# Nanobody substitutions at a helical site on ribonuclease VapC3

A phenylalanine at the end of a helix marks this site on ribonuclease VapC3, where a hydrophobic patch meets a helical face carrying several aspartates. The binder is a nanobody (VHH). All structures and outcomes here come from a predictive model, not from measurement, and real binding may differ.

Target sequence: MPDKAVLDSSILAAMFFKEASSPKALKCAAECDPLTLDLAIVEVGSVAWKQIVFSGESKERALDAFRDCQDFITTACTLIKASDLTEEAFDIAVENKISYYDSLFLAAAQAEEMPLLTLDRRLYEKVKAKKDVRLV

Starting nanobody sequence: EVQLVESGGGLVQPGGSLRLSCAASGFPISSGSTSWVRQAPGKGLEWIGRIYILGLTYYNPSLQSLVTISRDNSKNTLYLQMNSLRAEDTATYYCARPYSRNGEGVYWGQGTTVTVSS

Co-folded model of the target and the binder:
């Protein structure tokens, strides 16, 4: 496990919303000094919303998990402003044919000279030859 | 009724160890995050650490080598293990839990006092 890494929203969500990959995500967070984008708060909010609307989770439980995640991002992570990376992310997204949101996390990792940690196998497979991305 | 009650404080010699407890009632301790916070006499609040909903812990970097937070869900209780205690660790220790009503409000325990003295 690297000493410092950028965590994407897939890892952050798995740390607070129970899923099969939660043990791997928790281990990752325990073993590295995490960085992430401020954007990750918004993406985890979408995860919380989906838990309620599509998975029948109670609003109270989903909000508790979302609040925990927001607290971790704002207190335990080094935050990077997504707005500082918009043009670099555009280039990464176009070159690699990946989503703009994924490319923002890659741009953050590149700017900080750190690996991106992800649970997203498709992202990993698309960019591993050219980018320091690690599948957890 | 939501309640947090700390216990396990007392007098301890420098270099000693102590385990504090925070018993929760009215909610499952595992349903969200809970923090340990302390206040030395005449000082402000100092955050010690937090345990999150799925069990991740995060500590104040200045304290992380000296403290461990754990949770026993079957007893609905949070613990703070403190080692290598020093005089500056003399404080009232609280557990605290934010709750979801529009981001307003934190449930606090009444505190338990630890005195580190020869």
């Amino acid at each position: 496990m690297p000493d410092k890494a950028v965590l994407d929203s897939s890892i952050l969500a798995a740390m607070f919303f129970k899923e099969a990959s939660s043990p791997k995500a928790l281990k990752c967070a325990a073993e590295c000094d995490p960085l992430t984008l401020d954007l990750a708060i918004v993406e985890v909010g979408s995860v919380a919303w989906k838990q309620i609307v599509f998975s029948g989770e109670s609003k109270e439980r989903a909000l508790d998990a979302f609040r925990d995640c927001q607290d971790f991002i704002t207190t335990a992570c080094t935050l990077i402003k997504a707005s500082d990376l918009t043009e670099e992310a555009f280039d990464i997204a176009v070159e690699n044919k990946i989503s703009y949101y994924d490319s923002l996390f890659l741009a953050a990792a590149q700017a900080e000279e750190m690996p991106l940690l992800t649970l997203d196998r498709r992202l990993y497979e698309k960019v591993k030859a050219k980018k320091d991305v690690r599948l957890v | 009724e939501v309640q947090l009650v700390e216990s396990g404080g007392g007098l301890v010699q420098p270099g000693g160890s102590l385990r504090l407890s925070c018993a929760a009632s009215g909610f499952p301790i595992s349903s969200g995050s809970t923090s340990w916070v302390r206040q030395a006499p005449g000082k402000g609040l100092e955050w010690i650490g937090r345990i999150y909903i799925l069990g991740l812990t995060y500590y104040n970097p200045s304290l992380q080598s000296l403290v461990t937070i754990s949770r026993d869900n079957s007893k609905n209780t949070l613990y703070l293990q403190m080692n290598s205690l020093r005089a500056e660790d003399t404080a009232t220790y609280y557990c605290a839990r934010p709750y979801s009503r529009n981001g307003e409000g934190v449930y606090w325990g009444q505190g338990t006092t630890v005195t580190v003295s020869s």

Numbering is sequential along each chain and follows no antibody scheme. At the start, the binder's CDR2 residues Tyr52, Ile53 and Leu54 surround that phenylalanine, target Phe16, while binder Leu56 and Tyr58 cover neighboring helical surface. Binder Ser33 hydrogen-bonds to target Asp68, and binder Arg50 forms a salt bridge with target Asp71. Each round is compared with the baseline, the best design up to that point.

## 1. Tyrosine 52 to isoleucine

In CDR2, the substitution of tyrosine 52 to isoleucine has a strongly negative predicted effect. The tyrosine lies against target Phe16, Asp68, Asp71 and Phe72 and hydrogen-bonds to Asp71. The variant cannot be placed on the target with confidence, plausibly because isoleucine offers neither an aromatic ring for the phenylalanines nor a hydroxyl for the aspartate. Tyr52 stays.

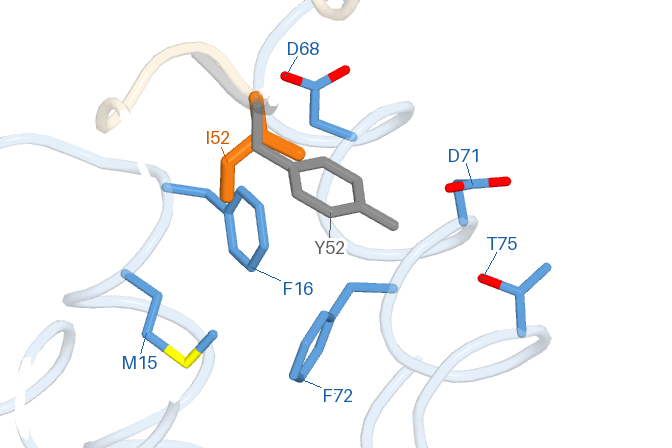
Tyrosine 52 (gray) to isoleucine (orange), overlaid on the earlier design's pose, with target Met15, Phe16, Asp68, Asp71, Phe72 and Thr75 in blue. Throughout, dashed lines are the polar contacts of just the one model drawn; the text follows the consensus of the predictions, so the two can differ.

## 2. Serine 30 to aspartate

Changing serine 30 to aspartate in CDR1 gives a design that ranks higher. Neither residue keeps a consistent contact with the target, so the contacts do not explain the gain. Asp30 enters the baseline.

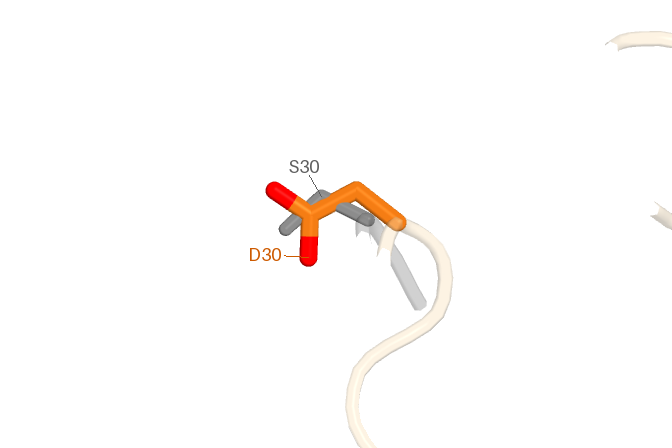
Serine 30 to aspartate, with no target residue near enough to be drawn.

## 3. Tyrosine 58 to valine

This round takes CDR2 tyrosine 58 to valine, and the modelled interface improves. In the current baseline the tyrosine rests on target Ala76, whereas valine meets Phe72 as well as Ala76. A compact, branched side chain may fit this nonpolar surface better than a long ring with a polar tip. Val58 is carried forward.

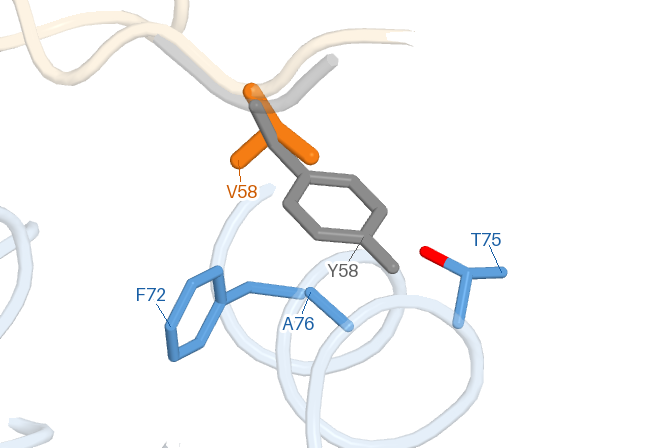
Tyrosine 58 to valine, beside target Phe72, Thr75 and Ala76.

## 4. Tyrosine 52 to lysine

With tyrosine 52 changed to lysine, the nanobody is expected to be a much weaker binder, and no reliable pose emerges. Lysine could in principle pair with target Asp68 or Asp71, but its flexible chain is probably a poor replacement for a ring lying against Phe16 and Phe72. The baseline is unchanged.

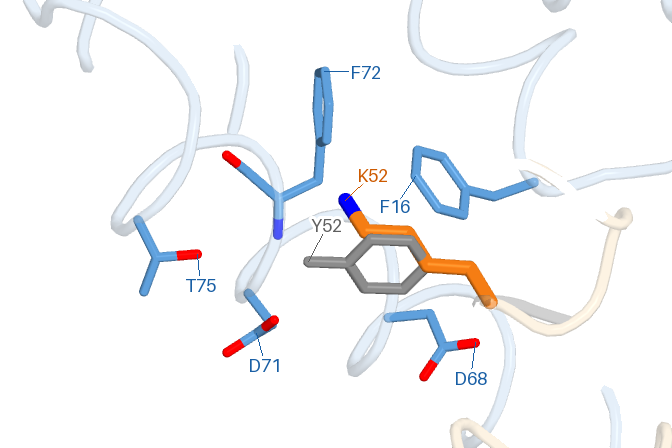
Tyrosine 52 to lysine, superimposed on the earlier pose, with target Phe16, Asp68, Asp71 and Phe72.

## 5. Glycine 32 to tyrosine

The CDR1 substitution of glycine 32 to tyrosine is disfavored by the calculation. Glycine only grazes target Asp68, and tyrosine makes similarly marginal contact with Asp64. Meanwhile, binder Tyr52 loses its packing on target Asp71, and binder Ile53 comes away from target Phe16 and Ala65. The added bulk seems to disturb CDR2 for little return, and Gly32 is retained.

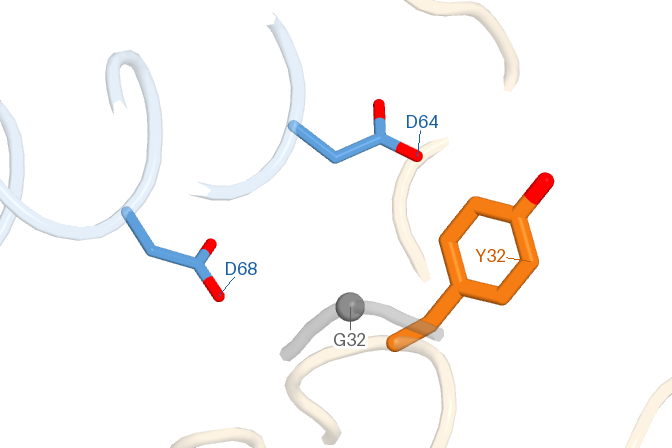
Glycine 32 to tyrosine, near target Asp64 and Asp68.

## 6. Glycine 32 to asparagine

Changing glycine 32 to asparagine gives a variant that ranks lower. The faint contact again moves from target Asp68 to Asp64. Binder Ile53 loses its contact with target Phe16 and its backbone hydrogen bond to Asp68, and binder Leu54 leaves target Phe17. Since a medium polar side chain and a large aromatic one both unsettle CDR2, glycine's small size or backbone freedom may matter here. It stays in the baseline.

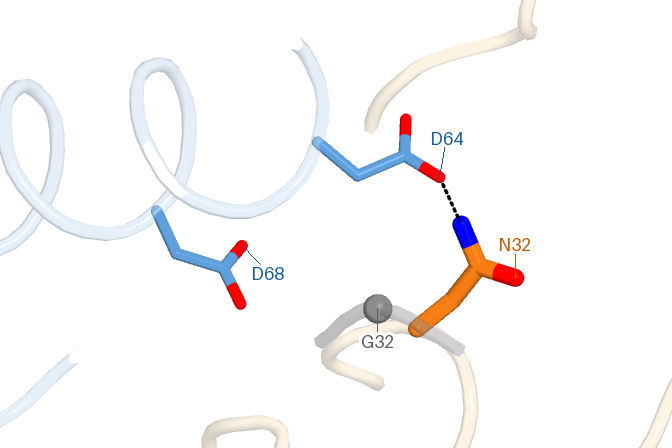
Glycine 32 to asparagine, with target Asp64 and Asp68.

## 7. Serine 33 to proline

When CDR1 serine 33 goes to proline, the modelled interface deteriorates sharply. Serine hydrogen-bonds to target Asp68, while proline merely sits against it. Binder Ile53 also loses target Phe16, and binder Leu54 loses target Phe17. Proline has no hydrogen-bond donor for a carboxylate and restricts the backbone, either of which could account for the drop. The substitution is discarded.

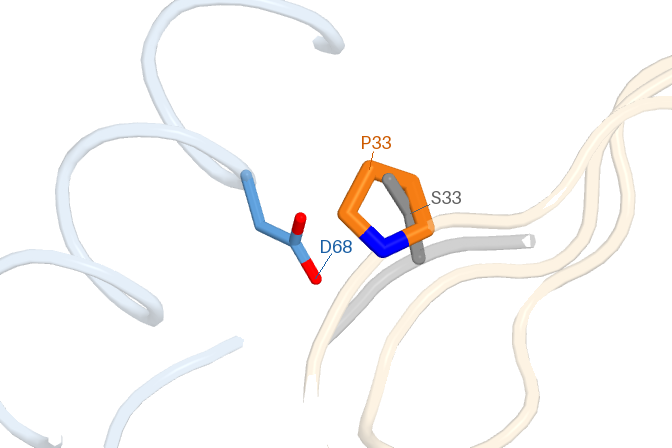
Serine 33 to proline, next to target Asp68.

## 8. Leucine 54 to arginine

For leucine 54 to arginine in CDR2, the predicted effect is strongly negative. Leucine nestles against target Met15, Phe16, Phe17 and Lys18, where a helix runs into a loop, but the variant has no dependable placement. A long, positive side chain is probably ill suited to a mostly hydrophobic spot bordered by a lysine. Leu54 remains.

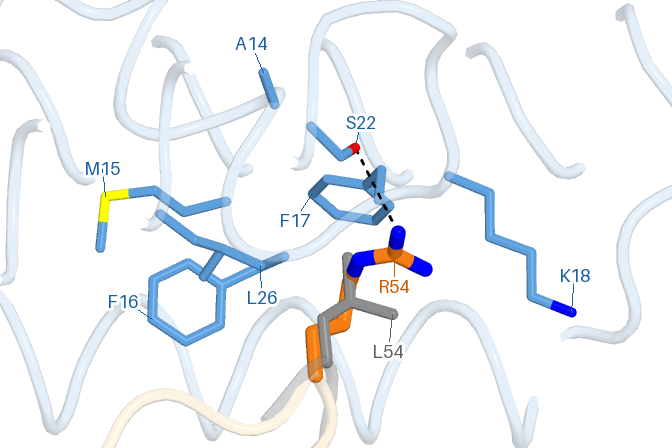
Leucine 54 to arginine, among target Met15, Phe16, Phe17, Lys18 and Leu26.

## 9. Isoleucine 53 to tryptophan

The CDR2 variant taking isoleucine 53 to tryptophan ranks far lower. Isoleucine fits between target Phe16 and the helix bearing Asp64, Ala65 and Asp68, with its backbone hydrogen-bonded to Asp68. Tryptophan gives up that helix, instead touching target Phe16 and Lys18 and hydrogen-bonding to the Phe16 backbone. Binder Leu54 also loses target Met15 and Phe17. The indole appears too large for the original niche, and Ile53 is kept.

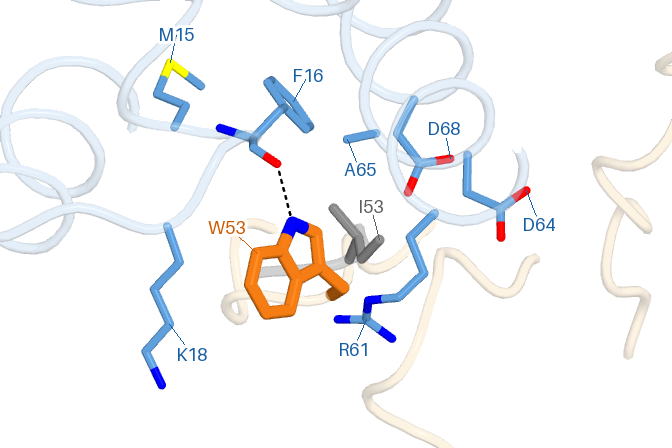
Isoleucine 53 to tryptophan, with target Phe16, Lys18, Asp64, Ala65 and Asp68.

## 10. Tyrosine 52 to asparagine

The substitution of tyrosine 52 to asparagine is heavily disfavored by the calculation, which leaves the binding pose uncertain. Asparagine can form hydrogen bonds, but it is probably too short to span target Phe16, Phe72 and Asp71 as tyrosine does. Aliphatic, charged and small polar replacements all fare badly, suggesting that this position suits a ring with a polar tip. The baseline keeps Tyr52.

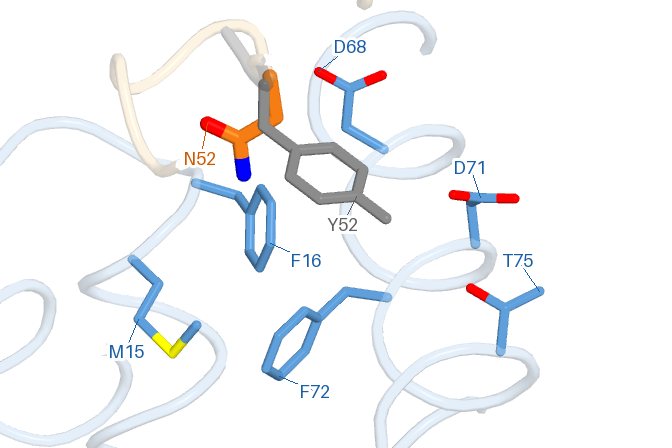
Tyrosine 52 to asparagine, laid onto the earlier pose, with target Phe16, Asp68, Asp71 and Phe72.

## 11. Serine 100 to glycine

With CDR3 serine 100 changed to glycine, the design is expected to be a stronger binder. Serine makes a backbone hydrogen bond to target Arg67, whereas glycine only brushes that residue. The contacts do not account for the gain, though glycine might let the loop adopt a more relaxed shape. Gly100 joins the baseline.

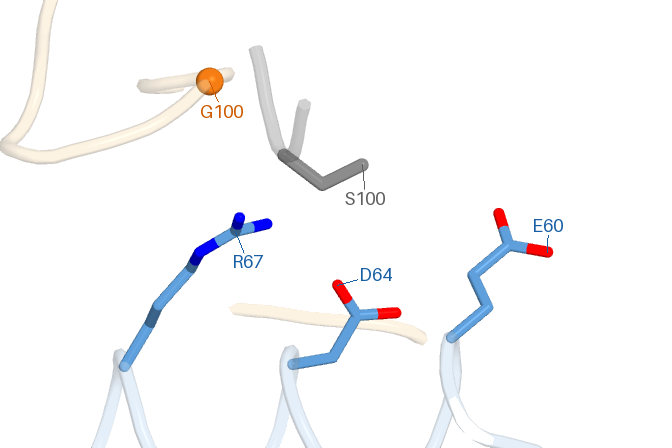
Serine 100 to glycine, near target Glu60, Asp64 and Arg67.

## 12. Leucine 54 to serine and leucine 56 to methionine

This round combines leucine 54 to serine with leucine 56 to methionine, both in CDR2, and the variant ranks far lower. In the baseline, Leu54 covers target Met15 through Lys18 and Leu26, while Leu56 lies on target Ala29, Ala30 and Phe72. The variant has no trustworthy pose. Loss of hydrophobic bulk at position 54 is a plausible cause, but neither substitution is tested alone. Both leucines stay.

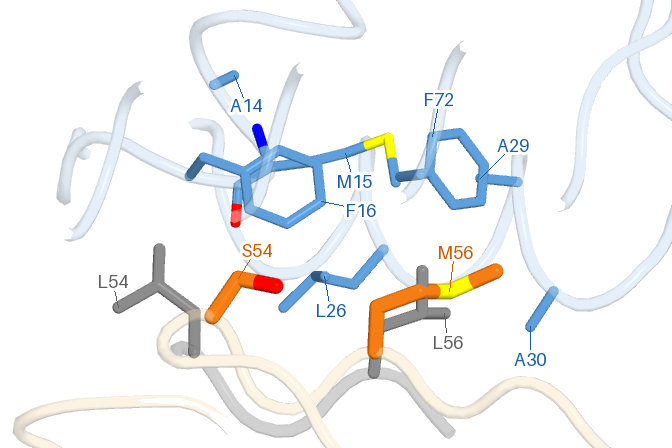
Leucine 54 to serine and leucine 56 to methionine, with target Met15, Phe16, Leu26, Ala29, Ala30 and Phe72.

## 13. Isoleucine 53 to tyrosine

On changing isoleucine 53 to tyrosine, the modelled interface deteriorates greatly. Tyrosine gains a hydrogen bond to target Arg61 but forfeits the packing on Phe16, Asp64, Ala65 and Asp68, along with the backbone bond to Asp68. Binder Leu54 also loses target Met15. As with tryptophan, a large ring seems unable to occupy the niche, and a new hydrogen bond does not compensate. Ile53 remains.

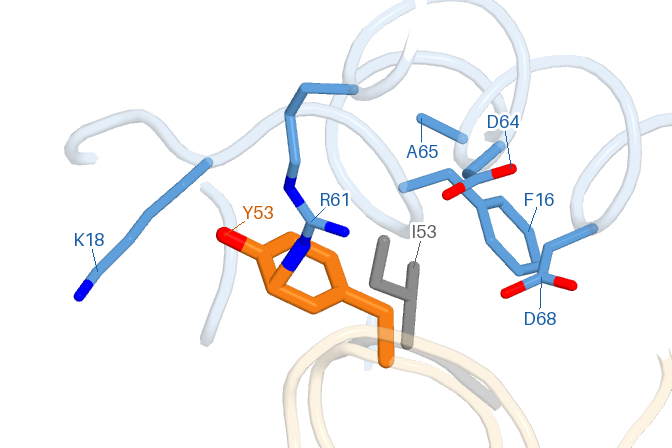
Isoleucine 53 to tyrosine, with target Phe16, Arg61, Asp64, Ala65 and Asp68.

## 14. Serine 33 to arginine and tyrosine 52 to leucine

Together, serine 33 to arginine and tyrosine 52 to leucine have a strongly negative predicted effect. In this baseline Ser33 bonds to target Asp68 through both side chain and backbone, and Tyr52 bridges the target's phenylalanines and aspartates. The variant cannot be positioned reliably. That resembles the other replacements of Tyr52, although this round cannot separate the two substitutions. The pair is dropped.

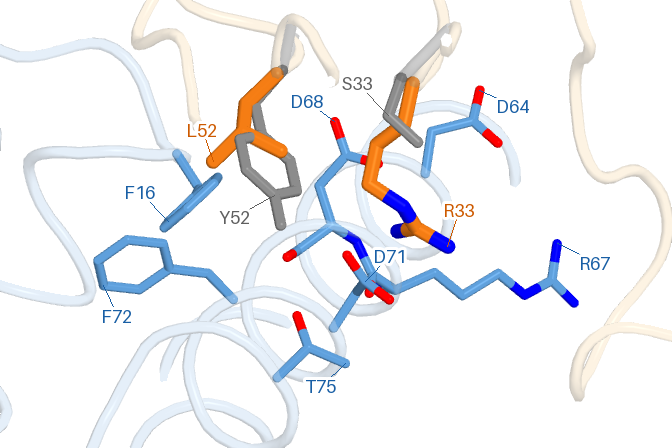
Serine 33 to arginine and tyrosine 52 to leucine, overlaid on the earlier pose, with target Phe16, Asp68, Asp71 and Phe72.

## 15. Serine 31 to phenylalanine and serine 33 to arginine

Pairing serine 31 to phenylalanine with serine 33 to arginine in CDR1 is favored by the calculation. Ser31 hardly reaches target Asp64, whereas Phe31 lies against target Arg61, a common partner for an aromatic ring. Arg33 keeps the backbone hydrogen bond to target Asp68 and adds packing and salt bridges with Asp68 and Asp71, consistent with a positive charge suiting this acidic face.

Either substitution, or both, could supply the gain. The result also suggests that Leu52 is the main liability in round 14. Phe31 and Arg33 are carried forward.

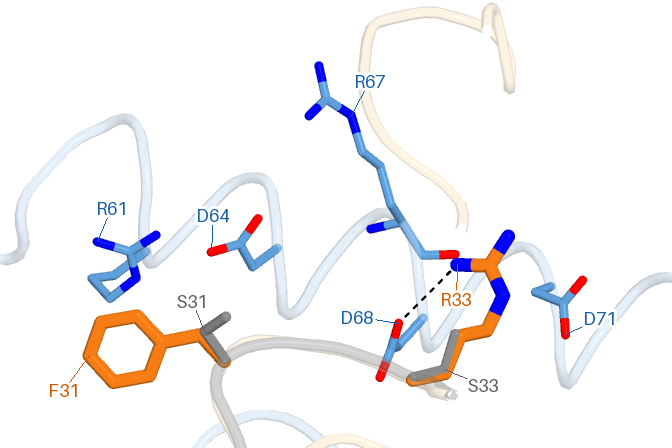
Serine 31 to phenylalanine and serine 33 to arginine, with target Arg61, Asp64, Arg67, Asp68 and Asp71.

## 16. Arginine 50 to glycine and leucine 54 to isoleucine

With arginine 50 changed to glycine and leucine 54 to isoleucine in CDR2, the nanobody is expected to be a much weaker binder. Arg50 forms a salt bridge with target Asp71 and a hydrogen bond to Thr75, which glycine has no side chain to reproduce. Isoleucine remains hydrophobic but branches nearer the backbone, which could alter the fit around target Phe16. No pose is convincing, and the cost cannot be assigned to either substitution. Neither is kept.

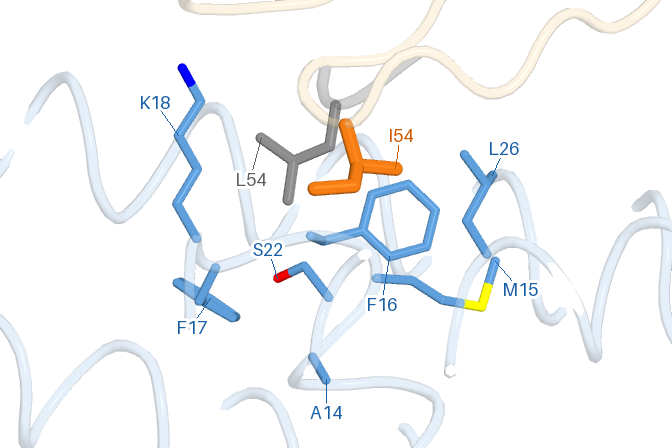
Leucine 54 to isoleucine, among target Met15, Phe16, Phe17, Lys18 and Leu26.

## The best design and what the target favors

The best design comes from round 15 and differs from the start by Asp30, Phe31, Arg33, Val58 and Gly100. It ranks far higher than the starting nanobody, and its interface is predicted with confidence.

Final nanobody sequence: EVQLVESGGGLVQPGGSLRLSCAASGFPIDFGRTSWVRQAPGKGLEWIGRIYILGLTVYNPSLQSLVTISRDNSKNTLYLQMNSLRAEDTATYYCARPYGRNGEGVYWGQGTTVTVSS

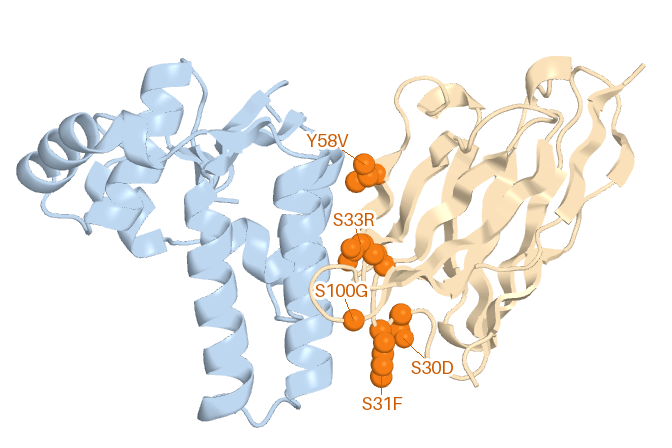
The whole final complex, with the target in pale blue, the binder in pale orange and side chains that differ from the start as orange spheres.

The predictions favor an interface carried by CDR2. They prefer tyrosine at binder position 52, against target Phe16, Phe72 and Asp71, and aliphatic side chains beside it: Ile53 between target Phe16 and the acidic helix, Leu54 on the patch around target Met15, and Leu56 and Val58 near target Phe72. The target's Asp68 and Asp71 suit hydrogen-bond donors and positive charge, supplied by binder Arg33 and Arg50. Binder Phe31 is favored in combination with Arg33, and Asp30 and Gly100 help for reasons the contacts do not show.

The calculation disfavors replacing binder Tyr52, placing large rings at position 53, arginine at 54 or proline at 33, and adding a side chain at 32. A new hydrogen bond is predicted to be a poor trade when it costs the close fit between target Phe16 and the acidic helix.